How a nanobody meets a PqqD family protein, candidate by candidate

What does the target offer a binder? Its most distinctive feature is a lone glycine in the middle of a strand, with phenylalanine on one side and leucine on the other. Having no side chain, it leaves the backbone unusually open to a partner. Around it lie an arginine and a tyrosine on the same strand, an acidic loop residue just beyond, and a helix carrying both acidic and basic residues. The target is a PqqD family protein from Alphaproteobacteria, and the binder is a nanobody.

Target sequence: MPNAPISESSTSSRNPALIATEVDGEVVMMHLDLGRYFGLDSIATDIWKRLETPMTFAALIDGLQADYEAERAVIAADVARLLAEMADKGLVALG

Starting nanobody sequence: QVQLQESGGGLVQPGGSLRLSCTASESIPGVVSRGWYRQISGKERELVARIIIRENRTDYSDSVKGRFTITRDNTKNTVYLQMNSLKRGDTAVYYCNALVHHLSIYELIWGQGTQVTVSS

The two are predicted to dock like this:
């Protein structure tokens, strides 16, 4: 379920309750308290790595736009959907 | 969130049969595979059988080939493990799982397990 729309100033941060490691360039993780197991494909892994420190949505999109050949609006839409799903799964927190 | 519920475990004689069921609490968008694993006492959890959904392909461990059959009823969100010609070495806790891929996130979901005991 989507929460409130993600604004340009919304901050995303990793959930510190996760244990994460990288296998063959993709992040795998376990939520210790819930006993749940997750993995991220290459795009989600990239975003996860960028969130080593909390970032605003605008900063995240700007960084991705510099590295990917896509219009900013397309990147923003896809990332907003992904962040909402990551938040729903308890992988990140949205501010 | 999706939960998996196993049923059908129990006590059976060598040479007998059992059918295990694993029902998901709701339809699983993005399901990649549904499978059965087992943990024989004192050993690590091992694959028994798996369906790769997109390819409708089944994989079996060598120890169960020809004796066990995995099938799926998508209308009931259920996978089955038909276990025939059971041996004492098949005694284990059987777990079902689902691997889900949605929006670049993989999730591995496990059931709580059901005991199968093959003994006379």
């Amino acid at each position: 379920m989507p929460n409130a729309p993600i604004s340009e100033s919304s901050t995303s941060s990793r959930n510190p309750a996760l244990i994460a490691t990288e296998v063959d360039g993709e992040v795998v993780m376990m939520h210790l308290d819930l006993g749940r197991y997750f993995g991220l494909d290459s795009i989600a892994t990239d975003i996860w790595k960028r969130l080593e420190t909390p970032m605003t949505f605008a900063a995240l999109i700007d960084g991705l736009q510099a590295d990917y050949e896509a219009e900013r609006a397309v990147i923003a839409a896809d990332v907003a959907r992904l962040l909402a799903e990551m938040a729903d799964k308890g992988l990140v927190a949205l501010g | 969130q999706v939960q998996l519920q196993e049923s059908g475990g129990g006590l059976v004689q060598p040479g007998g049969s059992l059918r295990l069921s694993c029902t998901a609490s709701e339809s699983i968008p993005g399901v990649v595979s549904r499978g059965w694993y087992r943990q024989i006492s004192g050993k690590e959890r091992e694959l028994v059988a798996r369906i790769i959904i997109r390819e409708n392909r089944t994989d079996y461990s060598d120890s169960v080939k020809g004796r066990f059959t995995i099938t799926r009823d998508n209308t009931k969100n259920t996978v089955y493990l038909q276990m025939n010609s059971l041996k004492r070495g098949d005694t284990a806790v059987y777990y079902c799982n689902a691997l889900v891929h949605h929006l670049s996130i993989y999730e591995l979901i496990w059931g709580q397990g059901t005991q199968v005991t093959v003994s006379s």

How does the starting nanobody sit on this site? The model places its CDR3 loop along the target strand. Backbone hydrogen bonds link binder S104, Y106 and L108 to target D41, G39 and Y37. Binder I105 fills a greasy pocket formed by L40, L82, M86 and L91, beside E85. Binder E107 makes salt bridges with target R36 and K89. Binder L103 rests on E85, W110 on Y37, and Q1 hydrogen-bonds to R36.

How far can the answers be trusted? Every structure and every outcome here is computed, not measured, and rests on a model's own judgment of the interface. Each candidate is compared with the current lead, which at first is the starting nanobody.

Does changing L to R at position 103, I to M at position 105 and E to I at position 107, all in CDR3, reduce the binder's affinity for the target?

Prediction: Yes, it reduces it by a large margin, and the starting nanobody remains the current lead. Before the edits, L103 touches E85, I105 fills the greasy pocket and E107 pairs with R36 and K89. Afterwards the model finds no reliable placement for any of the three. Isoleucine cannot carry the charge that E107 uses, which probably hurts, but the three edits arrive together and their shares can't be separated.

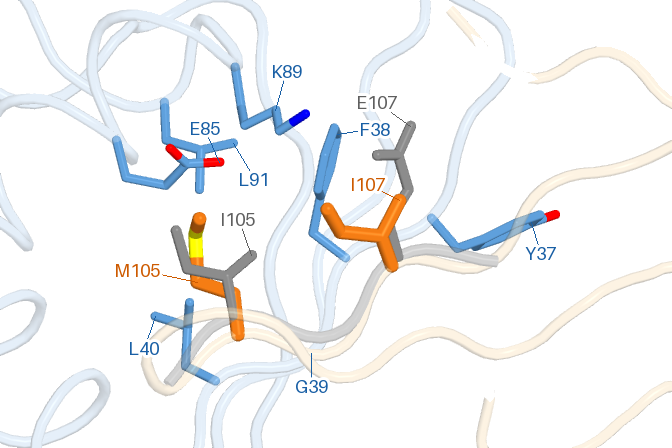
Close-up of I to M at position 105 and E to I at position 107, with the old side chains gray, the new ones orange and target residues Y37, F38, G39, L40, E85, K89 and L91 blue. Here and below, any dashes link polar atoms that lie close in one sampled model; the text goes by what most predictions agree on, which may be fewer bonds.

Which better describes the candidate with S to V at position 104 and L to I at position 108, both in CDR3: a stronger binder than the current lead, or a weaker one?

Prediction: A weaker one, by a large margin; the lead stands. S104 starts with two kinds of hydrogen bond to target D41, one through its backbone and one through its side chain, while L108 bonds to Y37 through its backbone. Neither new residue is placed with confidence. Valine has no polar group to offer D41, a likely part of the loss, though the edit at 108 may contribute too.

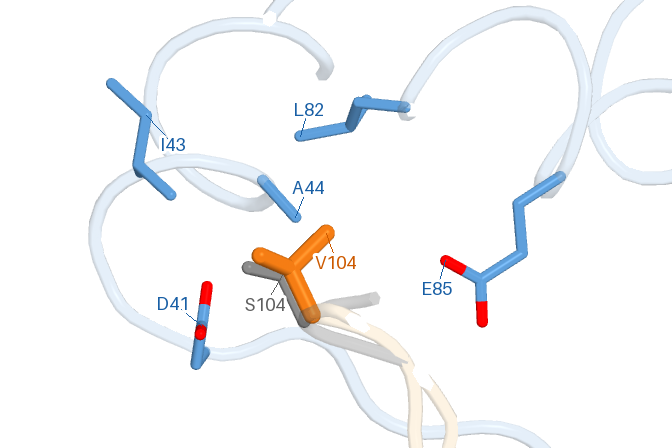
Close-up of S to V at position 104, with target residues D41, I43, A44, L82 and E85.

Does pairing I to L at position 28, in CDR1, with H to K at position 102, in CDR3, sacrifice binding strength?

Prediction: No, strength improves, and this candidate becomes the current lead. Position 28 has no steady contact with the target before or after. At position 102, histidine only grazes target E85, whereas lysine lies against it and forms a salt bridge. A positive charge meeting a negative one is the likelier source of the gain, although the two edits are not tested apart.

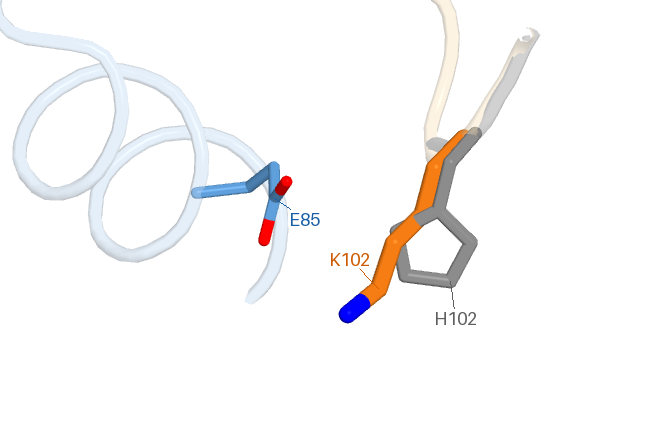
Close-up of H to K at position 102, with target residue E85.

Rank the candidate with P to F at position 29, in CDR1, and L to E at position 108, in CDR3, against the current lead: which binds the target more strongly?

Prediction: The lead binds far more strongly, and keeps its place. P29 has no steady contact with the target, while L108 holds Y37 through a backbone hydrogen bond. With both edits made, neither position has a trustworthy pose. The contacts alone don't say which edit does the damage.

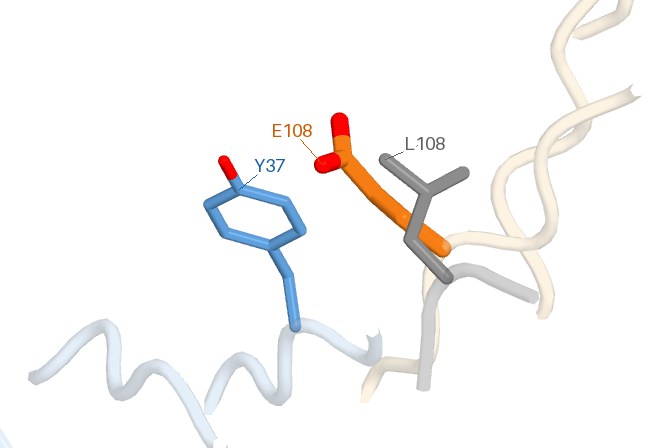
Close-up of L to E at position 108, with target residue Y37.

Is this a worse binder after S to N at position 104 and Y to L at position 106, neighbors but one in CDR3, than the current lead is?

Prediction: Yes, it binds far worse, so the lead is unchanged. S104 bonds to D41 through both backbone and side chain; Y106 bonds to G39 through its backbone and also rests against that glycine. The model can't settle either replacement. Leucine lacks tyrosine's aromatic ring, which may matter over G39, but the asparagine edit shares the blame until something separates them.

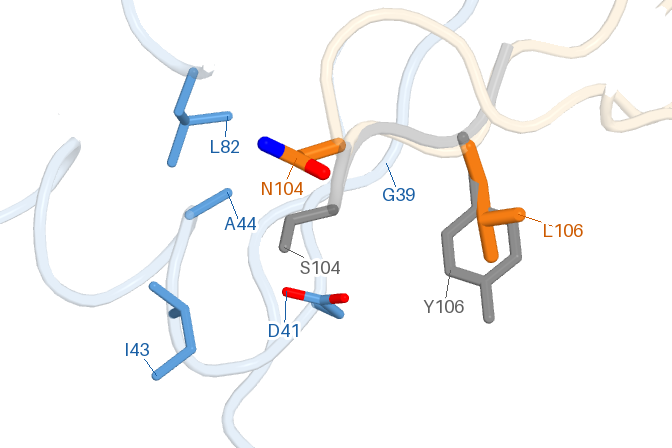
Close-up of Y to L at position 106 and S to N at position 104, laid onto the earlier design's pose, with target residues G39, D41, I43, A44 and L82.

Does E to Y at position 107, a single edit in CDR3, reduce the binder's affinity for the target?

Prediction: Yes, it reduces it greatly, and the lead stays. E107 forms salt bridges with target R36 and K89 and leans on F38; Y107 has no dependable pose. Because nothing else changes, the loss belongs to this edit. The likely reason is charge: tyrosine is neutral, leaving two basic target residues without their acidic partner.

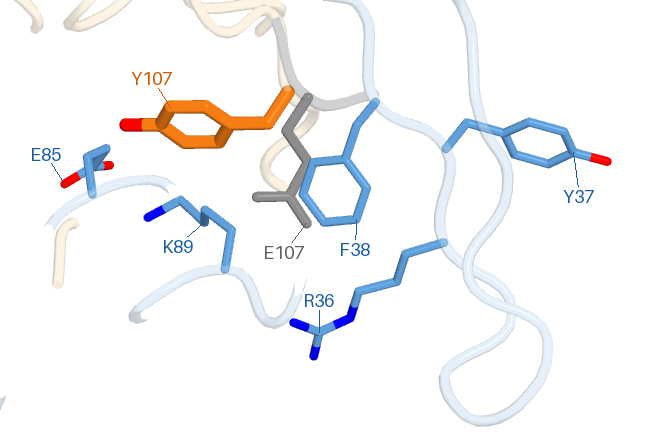
Close-up of E to Y at position 107, with target residues R36, Y37, F38, E85 and K89.

Which better describes the candidate with L to Q at position 108, in CDR3: a stronger binder than the current lead, or a weaker one?

Prediction: A weaker one, plainly though not drastically, and it is not carried forward. The backbone hydrogen bond from position 108 to Y37 survives the edit. What disappears is elsewhere: binder Q1, in the framework, no longer hydrogen-bonds to R36. That lost bond may account for part of the drop, but how a change at 108 reaches Q1 is not evident from the contacts.

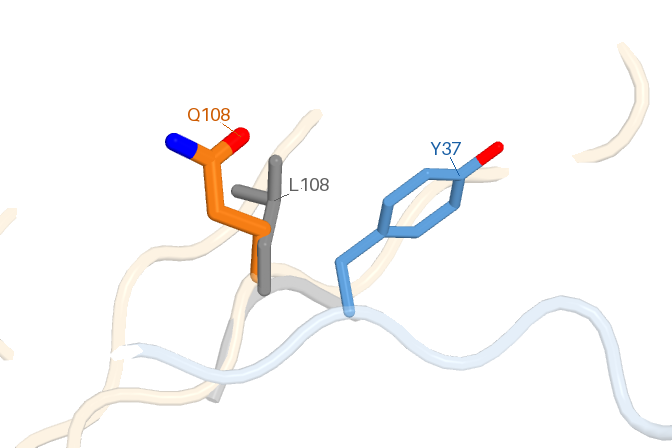
Close-up of L to Q at position 108, with target residue Y37.

Does combining Y to F at position 106 with E to Q at position 107, side by side in CDR3, sacrifice binding strength?

Prediction: Yes, a great deal of strength is sacrificed, and the lead holds. Y106 has been bonding to G39 through its backbone and resting on it, with E107 bridging R36 and K89. Both positions lose a confident pose. Glutamine is close to glutamate in size but carries no charge, so the lost salt bridges are a reasonable suspect; the phenylalanine's part stays unknown.

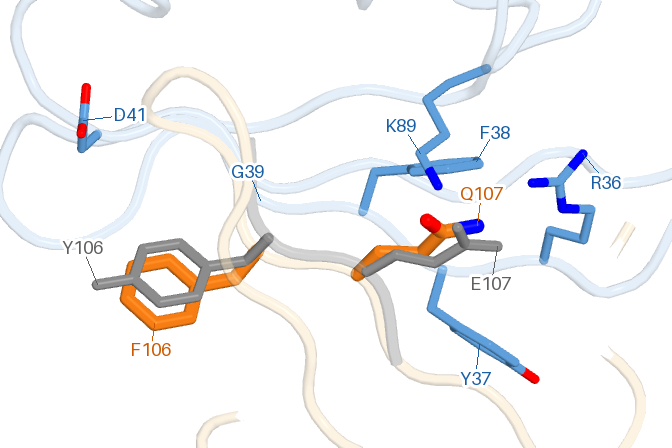
Close-up of Y to F at position 106 and E to Q at position 107, laid onto the earlier design's pose, with target residues R36, Y37, F38, G39, D41 and K89.

Rank the candidate with L to E at position 103 and I to R at position 105, both in CDR3, against the current lead: which binds the target more strongly?

Prediction: The lead is much the stronger and stays in place. L103 sits on target E85, and I105 is buried among L40, L82, M86 and L91, with E85 alongside. Neither charged replacement finds a reliable position. A glutamate facing E85 sets like charges together, and an arginine is poorly suited to a greasy pocket; either or both could explain the fall.

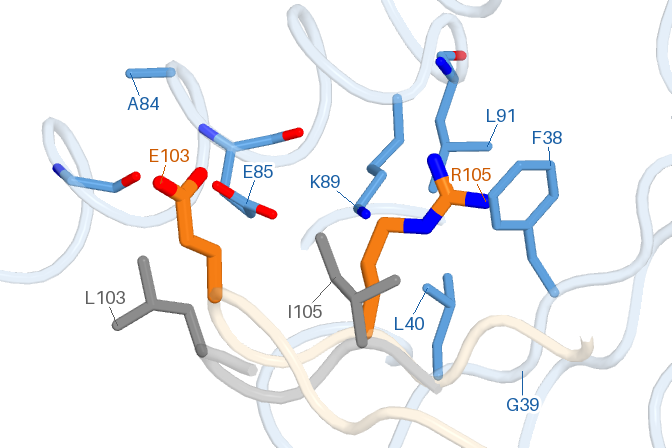
Close-up of I to R at position 105 and L to E at position 103, laid onto the earlier design's pose, with target residues F38, G39, L40, R81, A84, E85, K89 and L91.

Is this a worse binder after S to N at position 104 and L to S at position 108, both in CDR3, than the current lead is?

Prediction: No, it binds about the same, and with no gain the lead is kept. N104 retains both kinds of hydrogen bond to D41 and also touches D41 and L82. S108 keeps its backbone bond to Y37, and I105 picks up contact with K89. Asparagine is polar like serine, which probably lets it serve D41 just as well. It also shifts suspicion toward Y106L in the earlier pairing with this same asparagine.

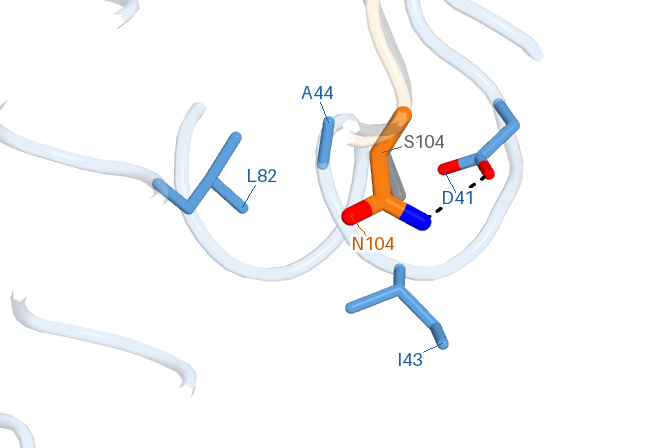
Close-up of S to N at position 104, with target residues D41, I43, A44 and L82.

Does the trio of H to K at position 101, L to F at position 103 and E to Q at position 107, all in CDR3, reduce the binder's affinity for the target?

Prediction: Yes, it reduces it severely; the lead remains. H101 merely brushes D41, L103 rests on E85, and E107 pairs with R36 and K89. None of the three new residues is placed with confidence. The removal of the negative charge at 107 is again a plausible cause, yet three edits at once prevent a firm assignment.

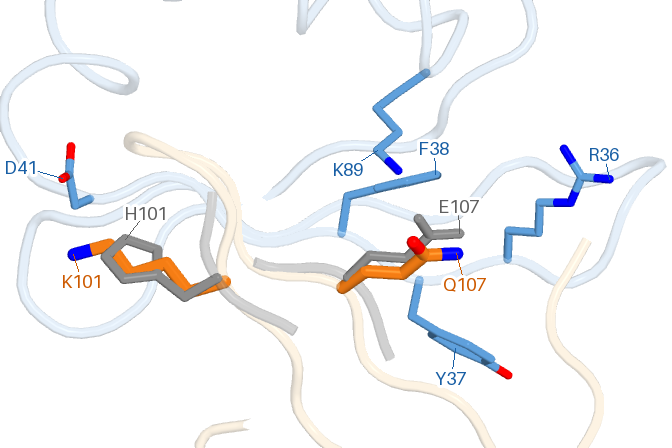
Close-up of E to Q at position 107 and H to K at position 101, with target residues R36, Y37, F38, D41 and K89.

Which better describes the candidate with Y to P at position 106 and E to K at position 107, both in CDR3: a stronger binder than the current lead, or a weaker one?

Prediction: A weaker one, by a wide margin, and the lead is retained. Y106 bonds to G39 through its backbone, and E107 holds R36 and K89. Both replacements lack a believable pose. Proline has no backbone hydrogen to donate, and lysine brings positive charge toward two positive residues, so each edit looks unfavorable, though neither is tested alone.

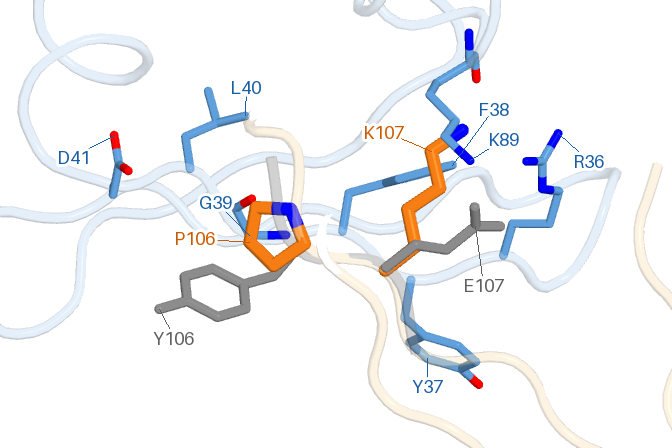
Close-up of Y to P at position 106 and E to K at position 107, laid onto the earlier design's pose, with target residues R36, Y37, F38, G39, L40, D41 and K89.

Does L to H at position 103, a lone edit in CDR3, sacrifice binding strength?

Prediction: Yes, much of the strength goes, and the lead is untouched. Here the new residue does find a place: H103 contacts target R81 as well as E85, where L103 touched only E85. The cost appears next door, where K102 loses both its contact and its salt bridge with E85. Losing that pairing of opposite charges probably outweighs the added contact with R81.

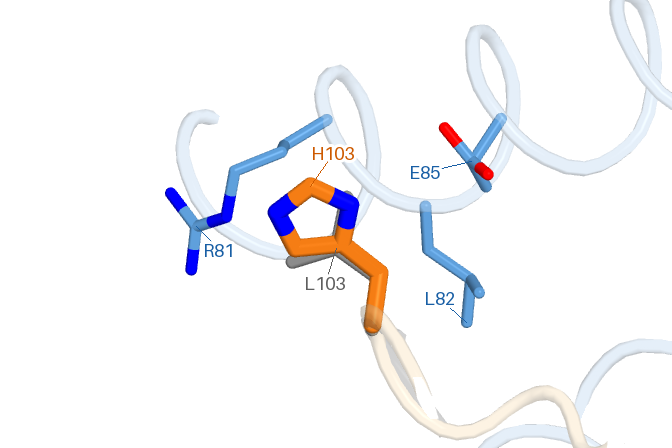
Close-up of L to H at position 103, with target residues R81, L82 and E85.

Rank the candidate with L to R at position 103, S to G at position 104 and Y to W at position 106, all in CDR3, against the current lead: which binds the target more strongly?

Prediction: The lead does, by far, and nothing is carried forward. L103 rests on E85, S104 bonds to D41 and Y106 meets G39. All three positions become unsettled in the model. Glycine has no side chain with which to replace serine's hydrogen bond to D41, one likely weakness among three edits that can't be told apart.

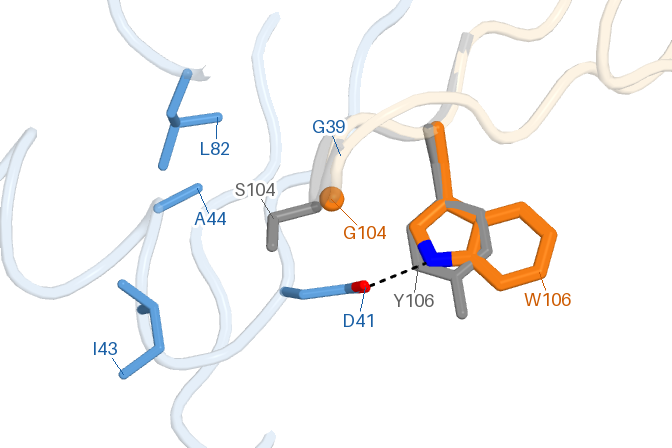
Close-up of Y to W at position 106 and S to G at position 104, with target residues G39, D41, I43, A44 and L82.

Is this a worse binder after L to E at position 108, now made alone in CDR3, than the current lead is?

Prediction: Yes, it binds far worse, and the lead stays. The backbone hydrogen bond to Y37 is present both before and after, so the listed contacts do not explain the fall. The result does show that this edit is enough to cause a large loss without the P29F that accompanied it earlier. Placing a negative charge here appears costly for reasons the contacts leave open.

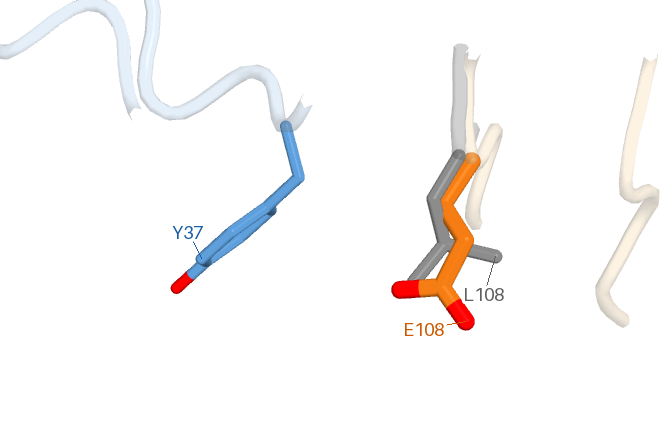
Close-up of L to E at position 108, with target residue Y37.

Does H to Y at position 101, a single edit in CDR3, reduce the binder's affinity for the target?

Prediction: No, it raises it, and this candidate becomes the current lead. H101 only skims target D41, whereas Y101 hydrogen-bonds to it and rests against it. Tyrosine offers both a hydroxyl group and a broad ring, a probable reason for the firmer contact. With no other edit present, the improvement belongs to this one.

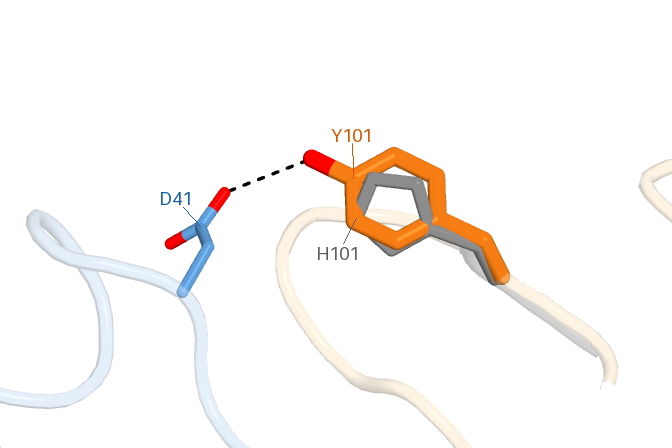
Close-up of H to Y at position 101, with target residue D41.

Which better describes the candidate with G to R at position 30, in CDR1, R to A at position 54, in CDR2, and S to R at position 104, in CDR3: a stronger binder than the current lead, or a weaker one?

Prediction: A stronger one, and it takes over as the current lead. Positions 30 and 54 have no steady target contact before or after. At 104 the backbone bond to D41 remains, while arginine swaps serine's side-chain hydrogen bond for a salt bridge with D41 and reaches I43 and L82. Y106 also gains contact with D41. Opposite charges at 104 and D41 probably help, but the three edits are not tested separately.

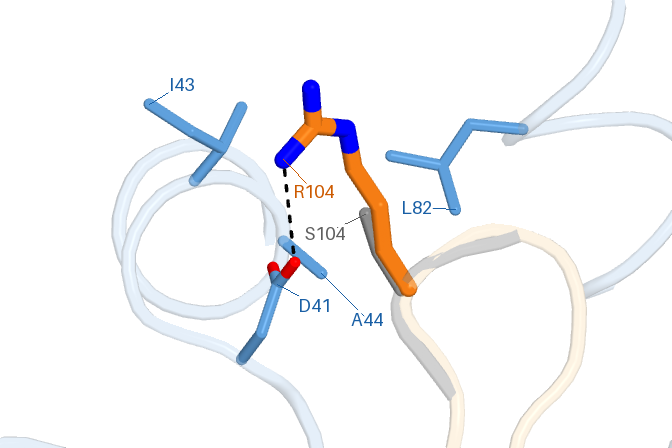
Close-up of S to R at position 104, with target residues D41, I43, A44 and L82.

Does following this with R to F at position 104 and I to P at position 105, both in CDR3, sacrifice binding strength?

Prediction: Yes, strength drops sharply, and the lead is kept. R104 has its salt bridge with D41, and I105 its greasy pocket; the model can't place either replacement reliably. Phenylalanine has no charge to pair with D41, a likely part of the loss, while the proline's share remains unresolved.

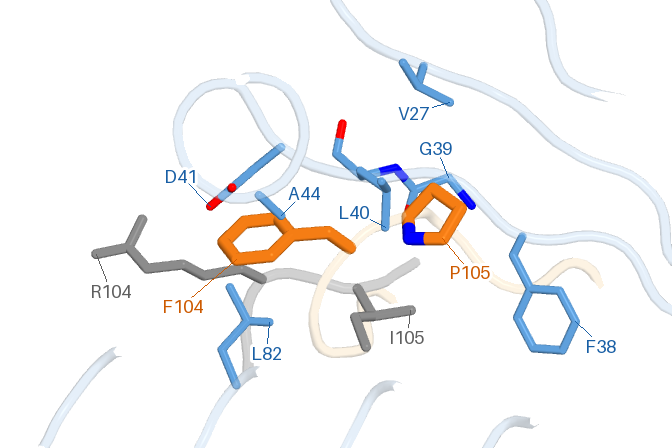
Close-up of R to F at position 104 and I to P at position 105, laid onto the earlier design's pose, with target residues V27, F38, G39, L40, D41, A44 and L82.

Which candidate is the overall best? It is the one that brings in R30, A54 and R104, on top of the L28, K102 and Y101 already carried forward. It is predicted to bind far better than the starting nanobody.

Best nanobody sequence: QVQLQESGGGLVQPGGSLRLSCTASESLPRVVSRGWYRQISGKERELVARIIIAENRTDYSDSVKGRFTITRDNTKNTVYLQMNSLKRGDTAVYYCNALVYKLRIYELIWGQGTQVTVSS

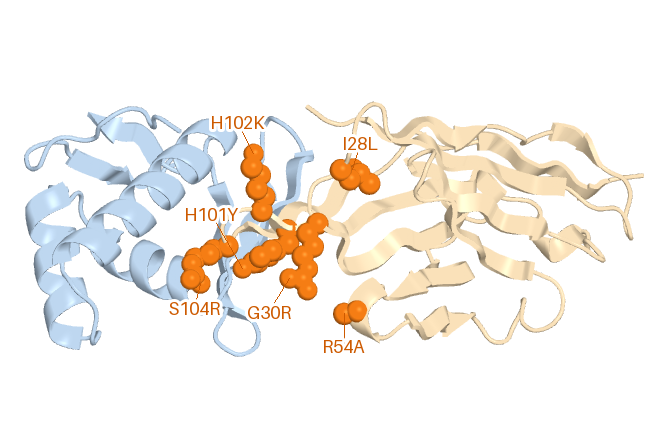
The whole complex, with the target pale blue, the binder pale orange and the side chains that differ from the start shown as orange spheres.

What, then, does this target want from a binder? The predictions favor a CDR3 that runs along the strand from Y37 to D41, making backbone hydrogen bonds from positions 104, 106 and 108, with side chains matched to the charges nearby.

Where does charge matter most? Position 107 favors glutamate, opposite R36 and K89: tyrosine alone is costly, and isoleucine, glutamine and lysine all appear in losing combinations. Position 102 seems to favor lysine, facing E85. Around D41, tyrosine suits position 101, and arginine looks good at 104, where asparagine is also tolerated. Valine, glycine and phenylalanine at 104 appear only in candidates that lose, always with other edits.

Which positions are best left alone? Leucine at 103 is favored, since histidine alone is costly and arginine, glutamate and phenylalanine fare badly in company. Isoleucine at 105 fits the greasy pocket; methionine, arginine and proline all fail there, though never tested singly. Tyrosine at 106 carries the same caution, having lost in every combination that replaces it. At 108, glutamate is strongly disfavored and glutamine plainly so, while serine is tolerated alongside N104.

What should a designer avoid? The predictions speak against removing or reversing the negative charge at 107, and against adding one at 108. They also warn that a retained backbone bond is no guarantee of a retained interface.